The target was the delta subunit of DNA polymerase III from Rhodobacterales, or possibly one domain of it. Its binding site was mostly helical, with a short strand and loops alongside, and it combined hydrophobic patches with many arginines.

Target sequence: MQDILSLLHTLKRPRLLIRAARIGAQDYQRTAHLPRLLGYGALPRTGPALMRLMEIEAELNARREASDAGYSIARHVELLVAMMGEARVLRSAGQT

Starting design, an 88-residue minibinder: SIEELEAEIEELLKRLFGLRKDLLKTYASFEGSEEEDEEAGAKKSPRERMIIRAAALAAAAFMKARFAGSRRRLERLRRFLRRFLRAV

This is the structural model for those sequences.
């Protein structure tokens, strides 16, 4: 089973998107953000949420690289914000 | 409508991101620090730094304004983007 934080550590994206996401992550609230991104229902735990966010983000990034008309900058930033927020929680839970 | 306003802002942001294709080719680590970003920015021209800062702030503001459902914030953002794109 691959460590999700290790995958995030190697992830690289355009600097503009990372800067925008870092700004937006300051106000991240999982109860508000995750329903929009993952669908309404019970909120997933941090690990599963982050895995799903990474899957969706990878697909969207592929659309960006292909210049797909379905690509949205706003949605990409929102995904990265949630990934940053969930990673912070997961990293904190791993402390000893 | 809000949907039309959001679509217009999305298009303006795409134009801003595309002004310099090199802005999209400069990659950062997902977990990189603000210090690394600031050091990289110090090596760019003042105009490049201004465009990068404006684009990042506008994208974050767009996400926040959409989340709040605030037509007024979206209209203000559209006006800013239109003015900024004319000036650069």
């Amino acid at each position: 089973m691959q460590d999700i934080l290790s995958l995030l550590h190697t992830l690289k994206r355009p600097r503009l998107l990372i800067r925008a996401a870092r700004i937006g992550a300051q106000d991240y609230q999982r109860t508000a953000h995750l329903p929009r991104l993952l669908g309404y229902g019970a909120l997933p735990r941090t690990g599963p949420a982050l895995m799903r966010l990474m899957e969706i983000e990878a697909e969207l990034n592929a659309r960006r690289e292909a210049s797909d008309a379905g690509y949205s900058i706003a949605r990409h930033v929102e995904l990265l914000v949630a990934m940053m927020g969930e990673a912070r929680v997961l990293r904190s839970a791993g402390q000893t | 409508s809000i949907e039309e306003l959001e679509a217009e802002i999305e298009e303006l942001l795409k134009r801003l991101f595309g002004l310099r294709k090199d802005l999209l080719k400069t990659y950062a680590s997902f977990e990189g620090s603000e210090e690394e970003d600031e050091e990289a920015g110090a090596k760019k021209s003042p105009r490049e730094r201004m465009i990068i800062r404006a684009a990042a702030l506008a994208a974050a503001a767009f996400m926040k304004a959409r989340f709040a459902g605030s037509r007024r914030r979206l209209e203000r953002l559209r006006r800013f983007l239109r003015r900024f794109l004319r000036a650069v």

Every statement about binding rested on a prediction for the interface, and the structures too were computed rather than measured.

At the start, the binder's first helix lay against target Y71 to A74. A short binder strand paired with the target's strand at R13, and the following loop set binder F30 among hydrophobic side chains. The third helix faced target R15 and R22, while the fourth ran from target L16 across to R36. Each design was made from the running best and compared with it.

The first design, F30Y+S33Y, changed the loop after the binder's strand and was predicted to be harmless. Binder F30 had nestled among target L8, L11, L80, M83 and M84, with a backbone hydrogen bond to L11. The more polar tyrosine kept only L8, M83 and M84, while Y33, like the serine before it, merely grazed target R22. The contacts did not explain why these losses were tolerated, and the start remained the running best.

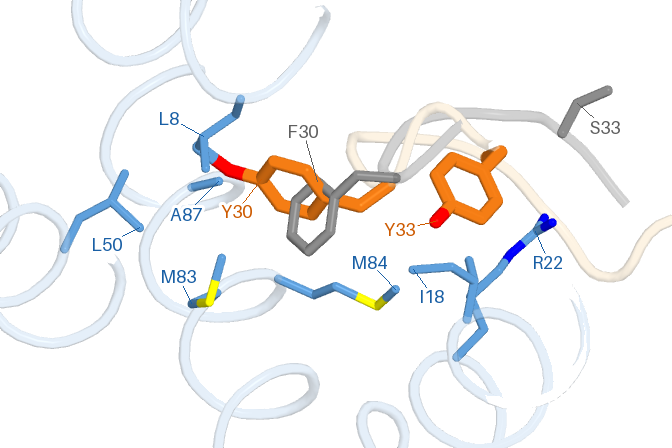
F30Y+S33Y near target L8, R22, M83 and M84, with old side chains gray, new ones orange and target residues blue. The close-ups each come from a single predicted structure, whose polar contacts are dashed; the text follows the consensus of the predictions, so the two can differ.

E10S+L23I, in the first and second helices, was predicted to weaken binding. Binder E10 had hydrogen-bonded to target S72 and to the backbone of I73 and A74. Serine made no lasting contact, and nearby binder K14 also let go of target Y71 and I73. Position 23 only brushed target L16 either way, so the short reach of serine was the likelier cause, although the mutations were not separated.

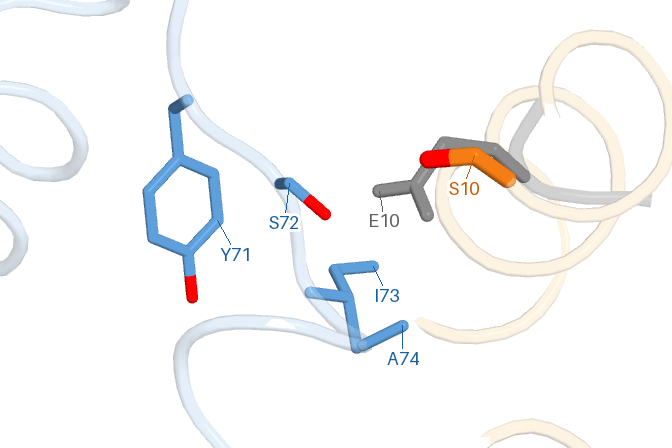
E10S beside target Y71, S72, I73 and A74.

With E34G, in the third helix, predicted binding stayed about the same. The glutamate had only skimmed target R22, and glycine made no steady contact. Opposite charges can lie close without forming a salt bridge, so there was probably little to lose.

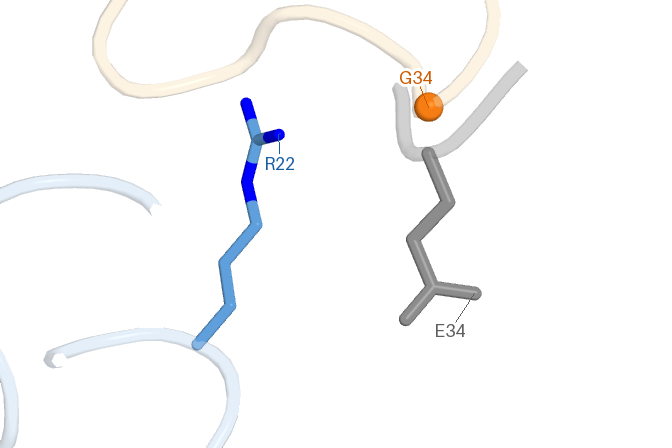
E34G near target R22.

K14R+M63W, in the first and fourth helices, gave a poorer predicted binder. Arginine preserved the hydrogen bond to the backbone of target Y71 but no longer leaned on I73. Tryptophan kept methionine's contacts with target G24, E78 and V81 and added D27 and H33. The rigid ring may have been too bulky there, or the loss at position 14 may have mattered more.

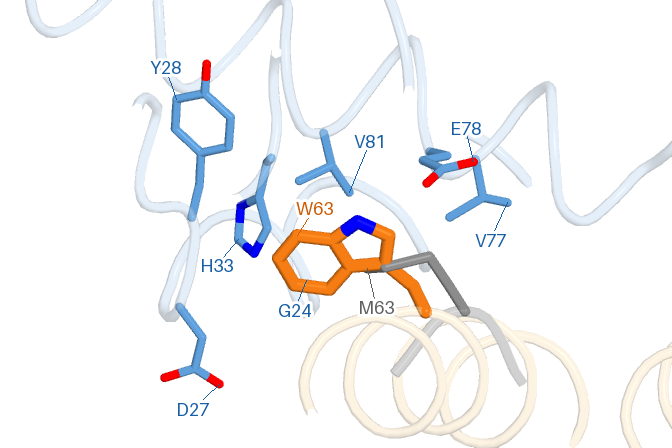
M63W among target G24, D27, H33, E78 and V81.

F67Y, in the fourth helix, was predicted to be harmless. Both rings rested against target A32, H33 and R36, and tyrosine also reached E78. Its added hydroxyl apparently offered no net advantage, and the mutation was not kept.

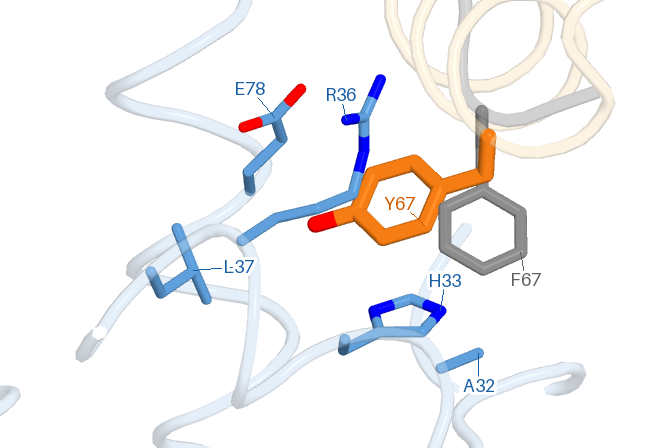
F67Y with target A32, H33, R36 and E78.

L57M, in the same helix, made little difference to predicted binding. Leucine had sat against target I23, whereas the more flexible methionine hardly met it, suggesting that close packing at this position contributed little.

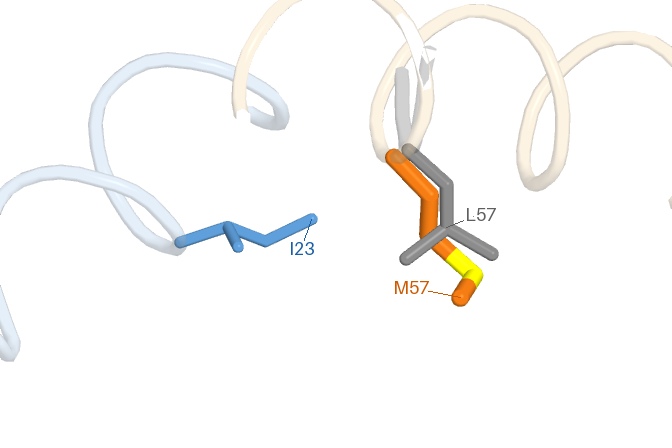
L57M next to target I23.

L13E+L57M paired that mutation with one in the first helix and was predicted to weaken binding greatly. Since L57M alone had been tolerated, L13E was the probable cause. Leucine had lain at the fringe of target I73, and glutamate only grazed I73 and A74, but binder E10 lost its hydrogen bonds to target S72 and I73. A new negative charge one helical turn away may have pushed E10 out of place.

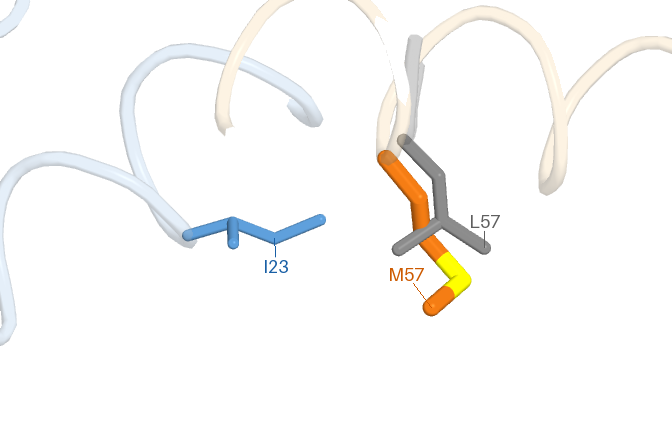
L57M, from L13E+L57M, with target I23.

T26Q, in the loop before the binder's strand, left predicted binding essentially unchanged. Both residues formed a backbone-to-backbone hydrogen bond with target R15, a kind of contact that needs no particular side chain. The start was still the running best.

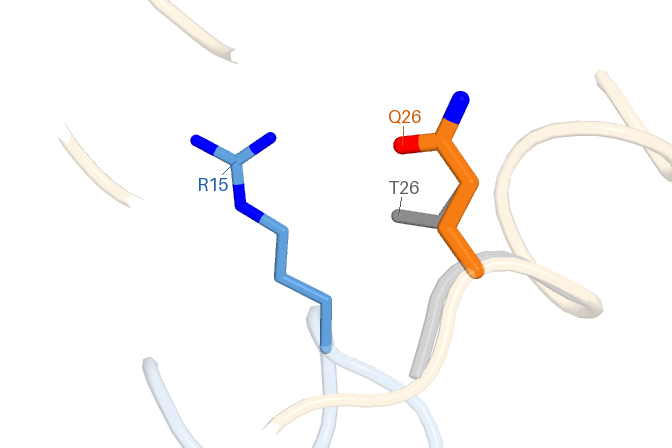
T26Q beside target R15.

F67V, in the fourth helix, was predicted to strengthen binding greatly. Valine met target A32, H33 and R36, just as phenylalanine had, while binder K64 gained contact with target G24 and binder L13 with target I73. A compact side chain may have let the binder settle closer than either aromatic ring allowed. This design became the running best.

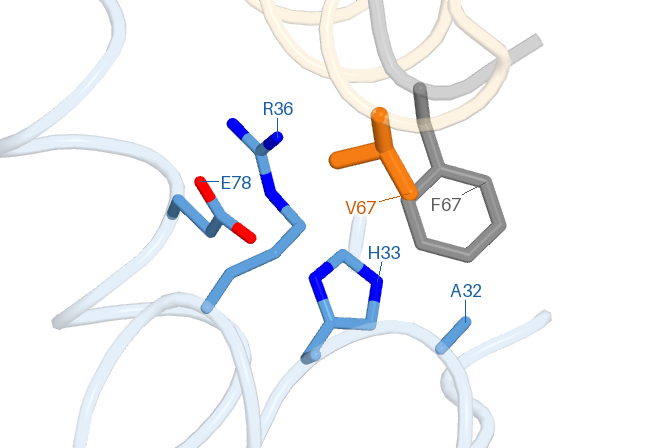
F67V with target A32, H33, R36 and E78.

Adding G41L in the third helix was predicted to be helpful. Glycine had made no steady contact and leucine only brushed target R19, but binder E38 gained a salt bridge to R19 and binder A40 came against target R15. Leucine favors a helix much more than glycine does, so it plausibly steadied this segment opposite the arginines. The running best now carried F67V+G41L.

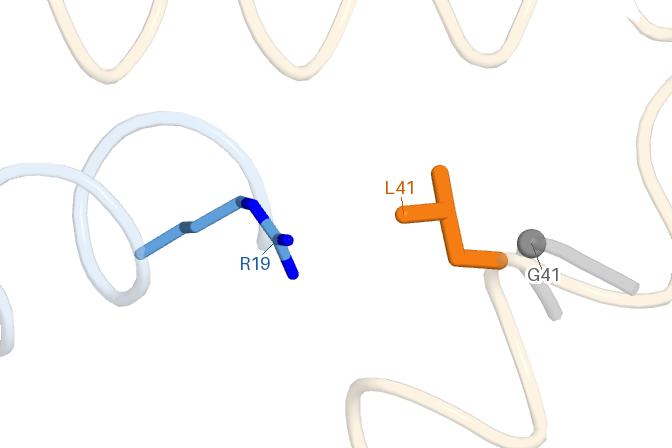
G41L near target R19.

E10M+F30V, in the first helix and the loop after the strand, was a poorer predicted binder. Methionine lay along target Y71, S72 and I73 without glutamate's hydrogen bonds, and binder K14 lost its hold there too. Valine retained target L8, L11 and M84 and picked up I18, but fell short of L80 and M83. Either the missing polar bonds or the less completely filled hydrophobic patch could have been responsible.

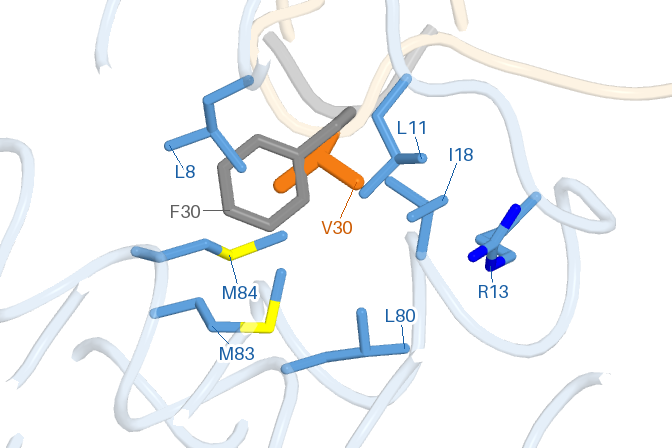
F30V among target L8, L11, I18, L80, M83 and M84.

E10H+V67I, in the first and fourth helices, was predicted to be harmful. Histidine kept the hydrogen bond to the backbone of target I73 but not the one to S72, and binder K14 lost its bond to target Y71. Isoleucine touched target A32 as well as H33 and R36, valine's partners in the running best. The earlier replacements of E10 pointed toward histidine as the cause, though extra bulk at 67 could not be excluded.

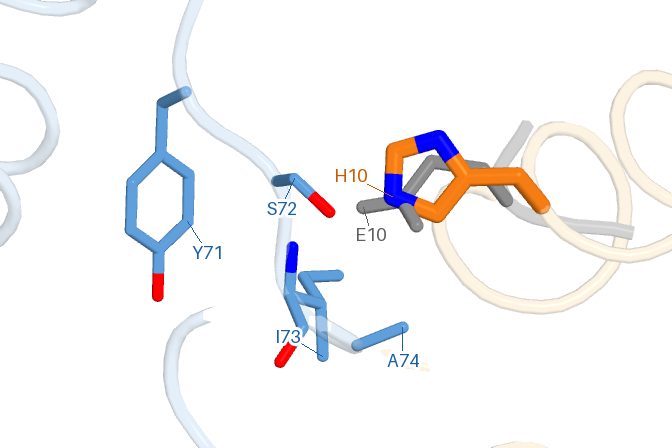
E10H beside target Y71, S72, I73 and A74.

For L23E, in the second helix, the prediction was no real change in binding. Leucine had made no steady contact, whereas glutamate lay against target R15 and L16, bonded to their backbone through its own, and formed a salt bridge with R19. Binder T26, Y27 and D37 meanwhile gave up contacts with target R15, which may have cancelled the gain. The mutation was not carried forward.

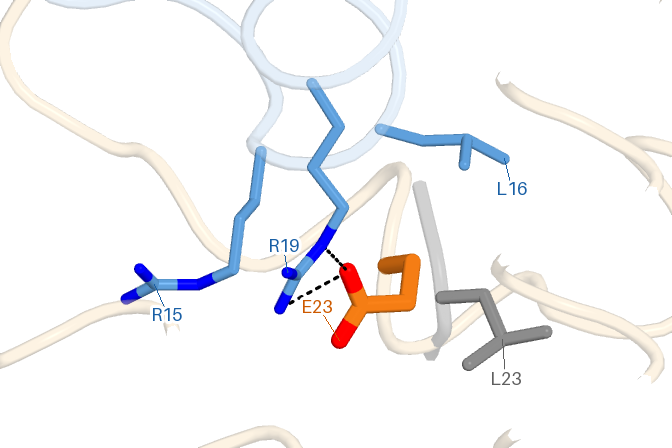
L23E with target R15, L16 and R19.

L57H, in the fourth helix, was neither a better nor a poorer predicted binder. Histidine rested on target I23 as leucine had. Together with L57M, this suggested a position tolerant of quite different side chains.

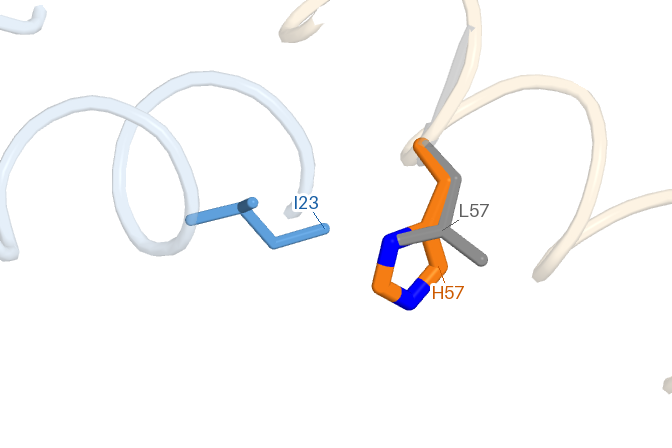
L57H next to target I23.

T26G+V67A, in the loop before the strand and the fourth helix, produced a far poorer predicted binder. Glycine kept the backbone bond to target R15 but lost threonine's packing against it, and may have loosened the loop. Alanine lost target H33 and scarcely reached R36. Position 67 might therefore have a lower size limit, but this pair could not show how the damage was shared.

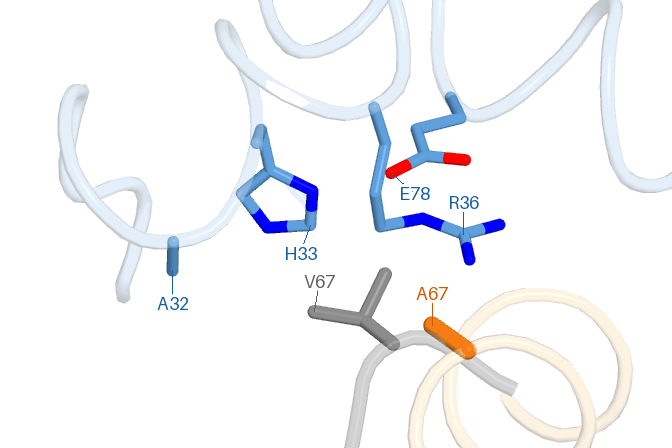
V67A with target A32, H33, R36 and E78.

D37F, in the third helix, was predicted to be harmless. Aspartate had formed salt bridges with target R15, R19 and R22. Phenylalanine instead lay against R15 and R19, and binder E34 replaced E38 as a salt-bridge partner of R19. Aromatic rings can associate well with arginine, which may have helped offset the lost charge. The running best remained F67V+G41L.

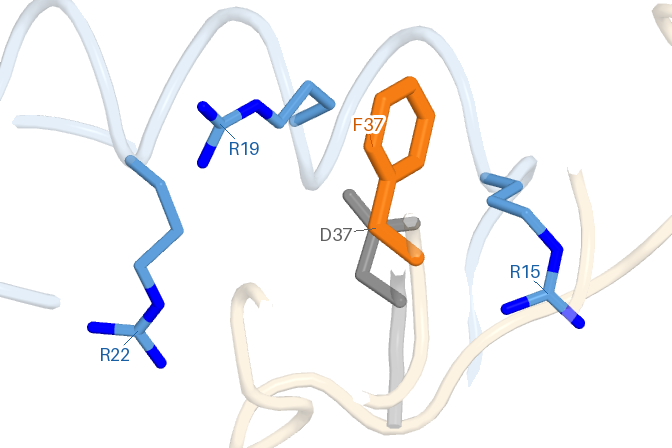
D37F facing target R15, R19 and R22.

G32Q+M63V, in the loop after the strand and the fourth helix, was predicted to strengthen binding. Glutamine kept glycine's backbone hydrogen bond to target R22 and also bonded to it through its side chain. Valine retained target V77 and E78 and exchanged H33 and V81 for A74. Elsewhere, hydrogen bonds appeared from binder E10, E31 and R66 to target A74, H9 and R36, respectively. The polar addition, a closer fit of the helix, or both could have helped, and both mutations joined the running best.

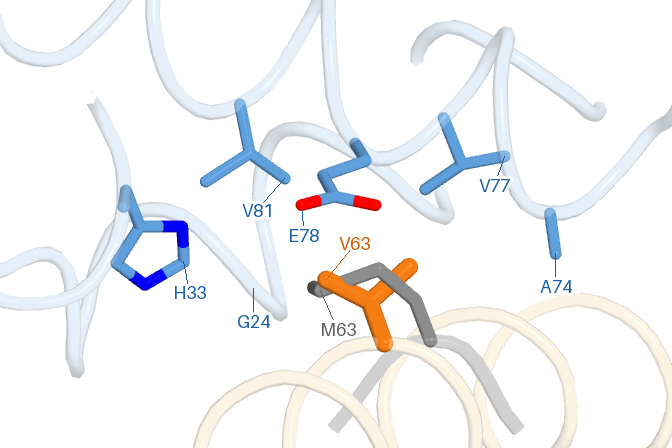
M63V among target H33, A74, V77, E78 and V81.

E34T, in the third helix, had no appreciable effect on predicted binding and was not kept. Threonine, like glutamate, only skimmed target R22, in keeping with the earlier tolerance of glycine there.

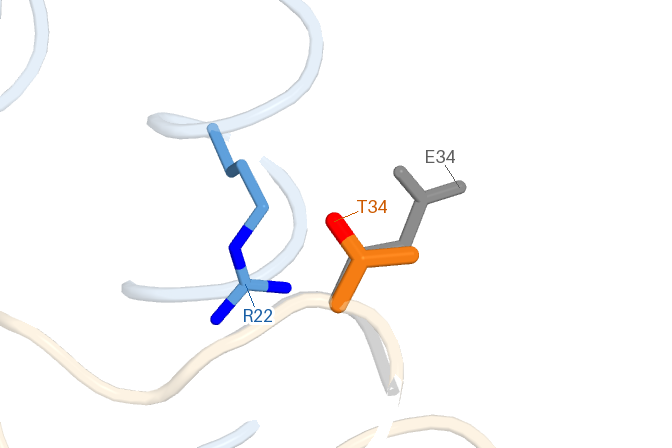
E34T near target R22.

The best design overall was G32Q+G41L+M63V+F67V, a far better predicted binder than the start, with a confidently modelled interface.

Its sequence: SIEELEAEIEELLKRLFGLRKDLLKTYASFEQSEEEDEEALAKKSPRERMIIRAAALAAAAFVKARVAGSRRRLERLRRFLRRFLRAV

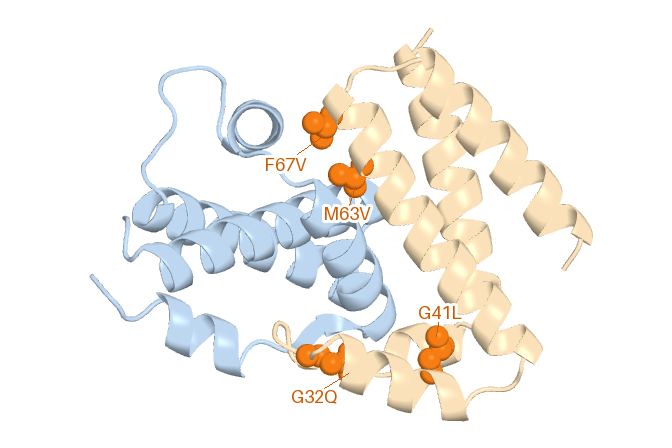
The whole final complex, with the target pale blue, the binder pale orange and side chains that differ from the start as orange spheres.

Against this target, the predictions favored compact hydrophobic side chains where the binder's fourth helix met target H33, R36 and V77. Valine at binder position 67 was the clearest case, while valine at 63 was supported only together with glutamine at 32, a hydrogen-bond partner for target R22. They also favored helix-forming leucine at 41, near the acidic residues facing the target's arginines, and glutamate at 10, bonded to target S72 and the adjoining backbone. Binder K14, F17, the strand at Y27 and A28, an aromatic residue at 30, and K64 opposite target D27 carried much of the remaining modelled interface, although most of these were never varied. Binder positions 34 and 57 were permissive.

The predictions argued against an aromatic ring at 67, a negative charge at 13 and replacing E10, the last on evidence from paired mutations only. With the same caveat, they gave reason to avoid arginine at 14, glycine at 26, valine at 30, tryptophan at 63, and alanine or isoleucine at 67.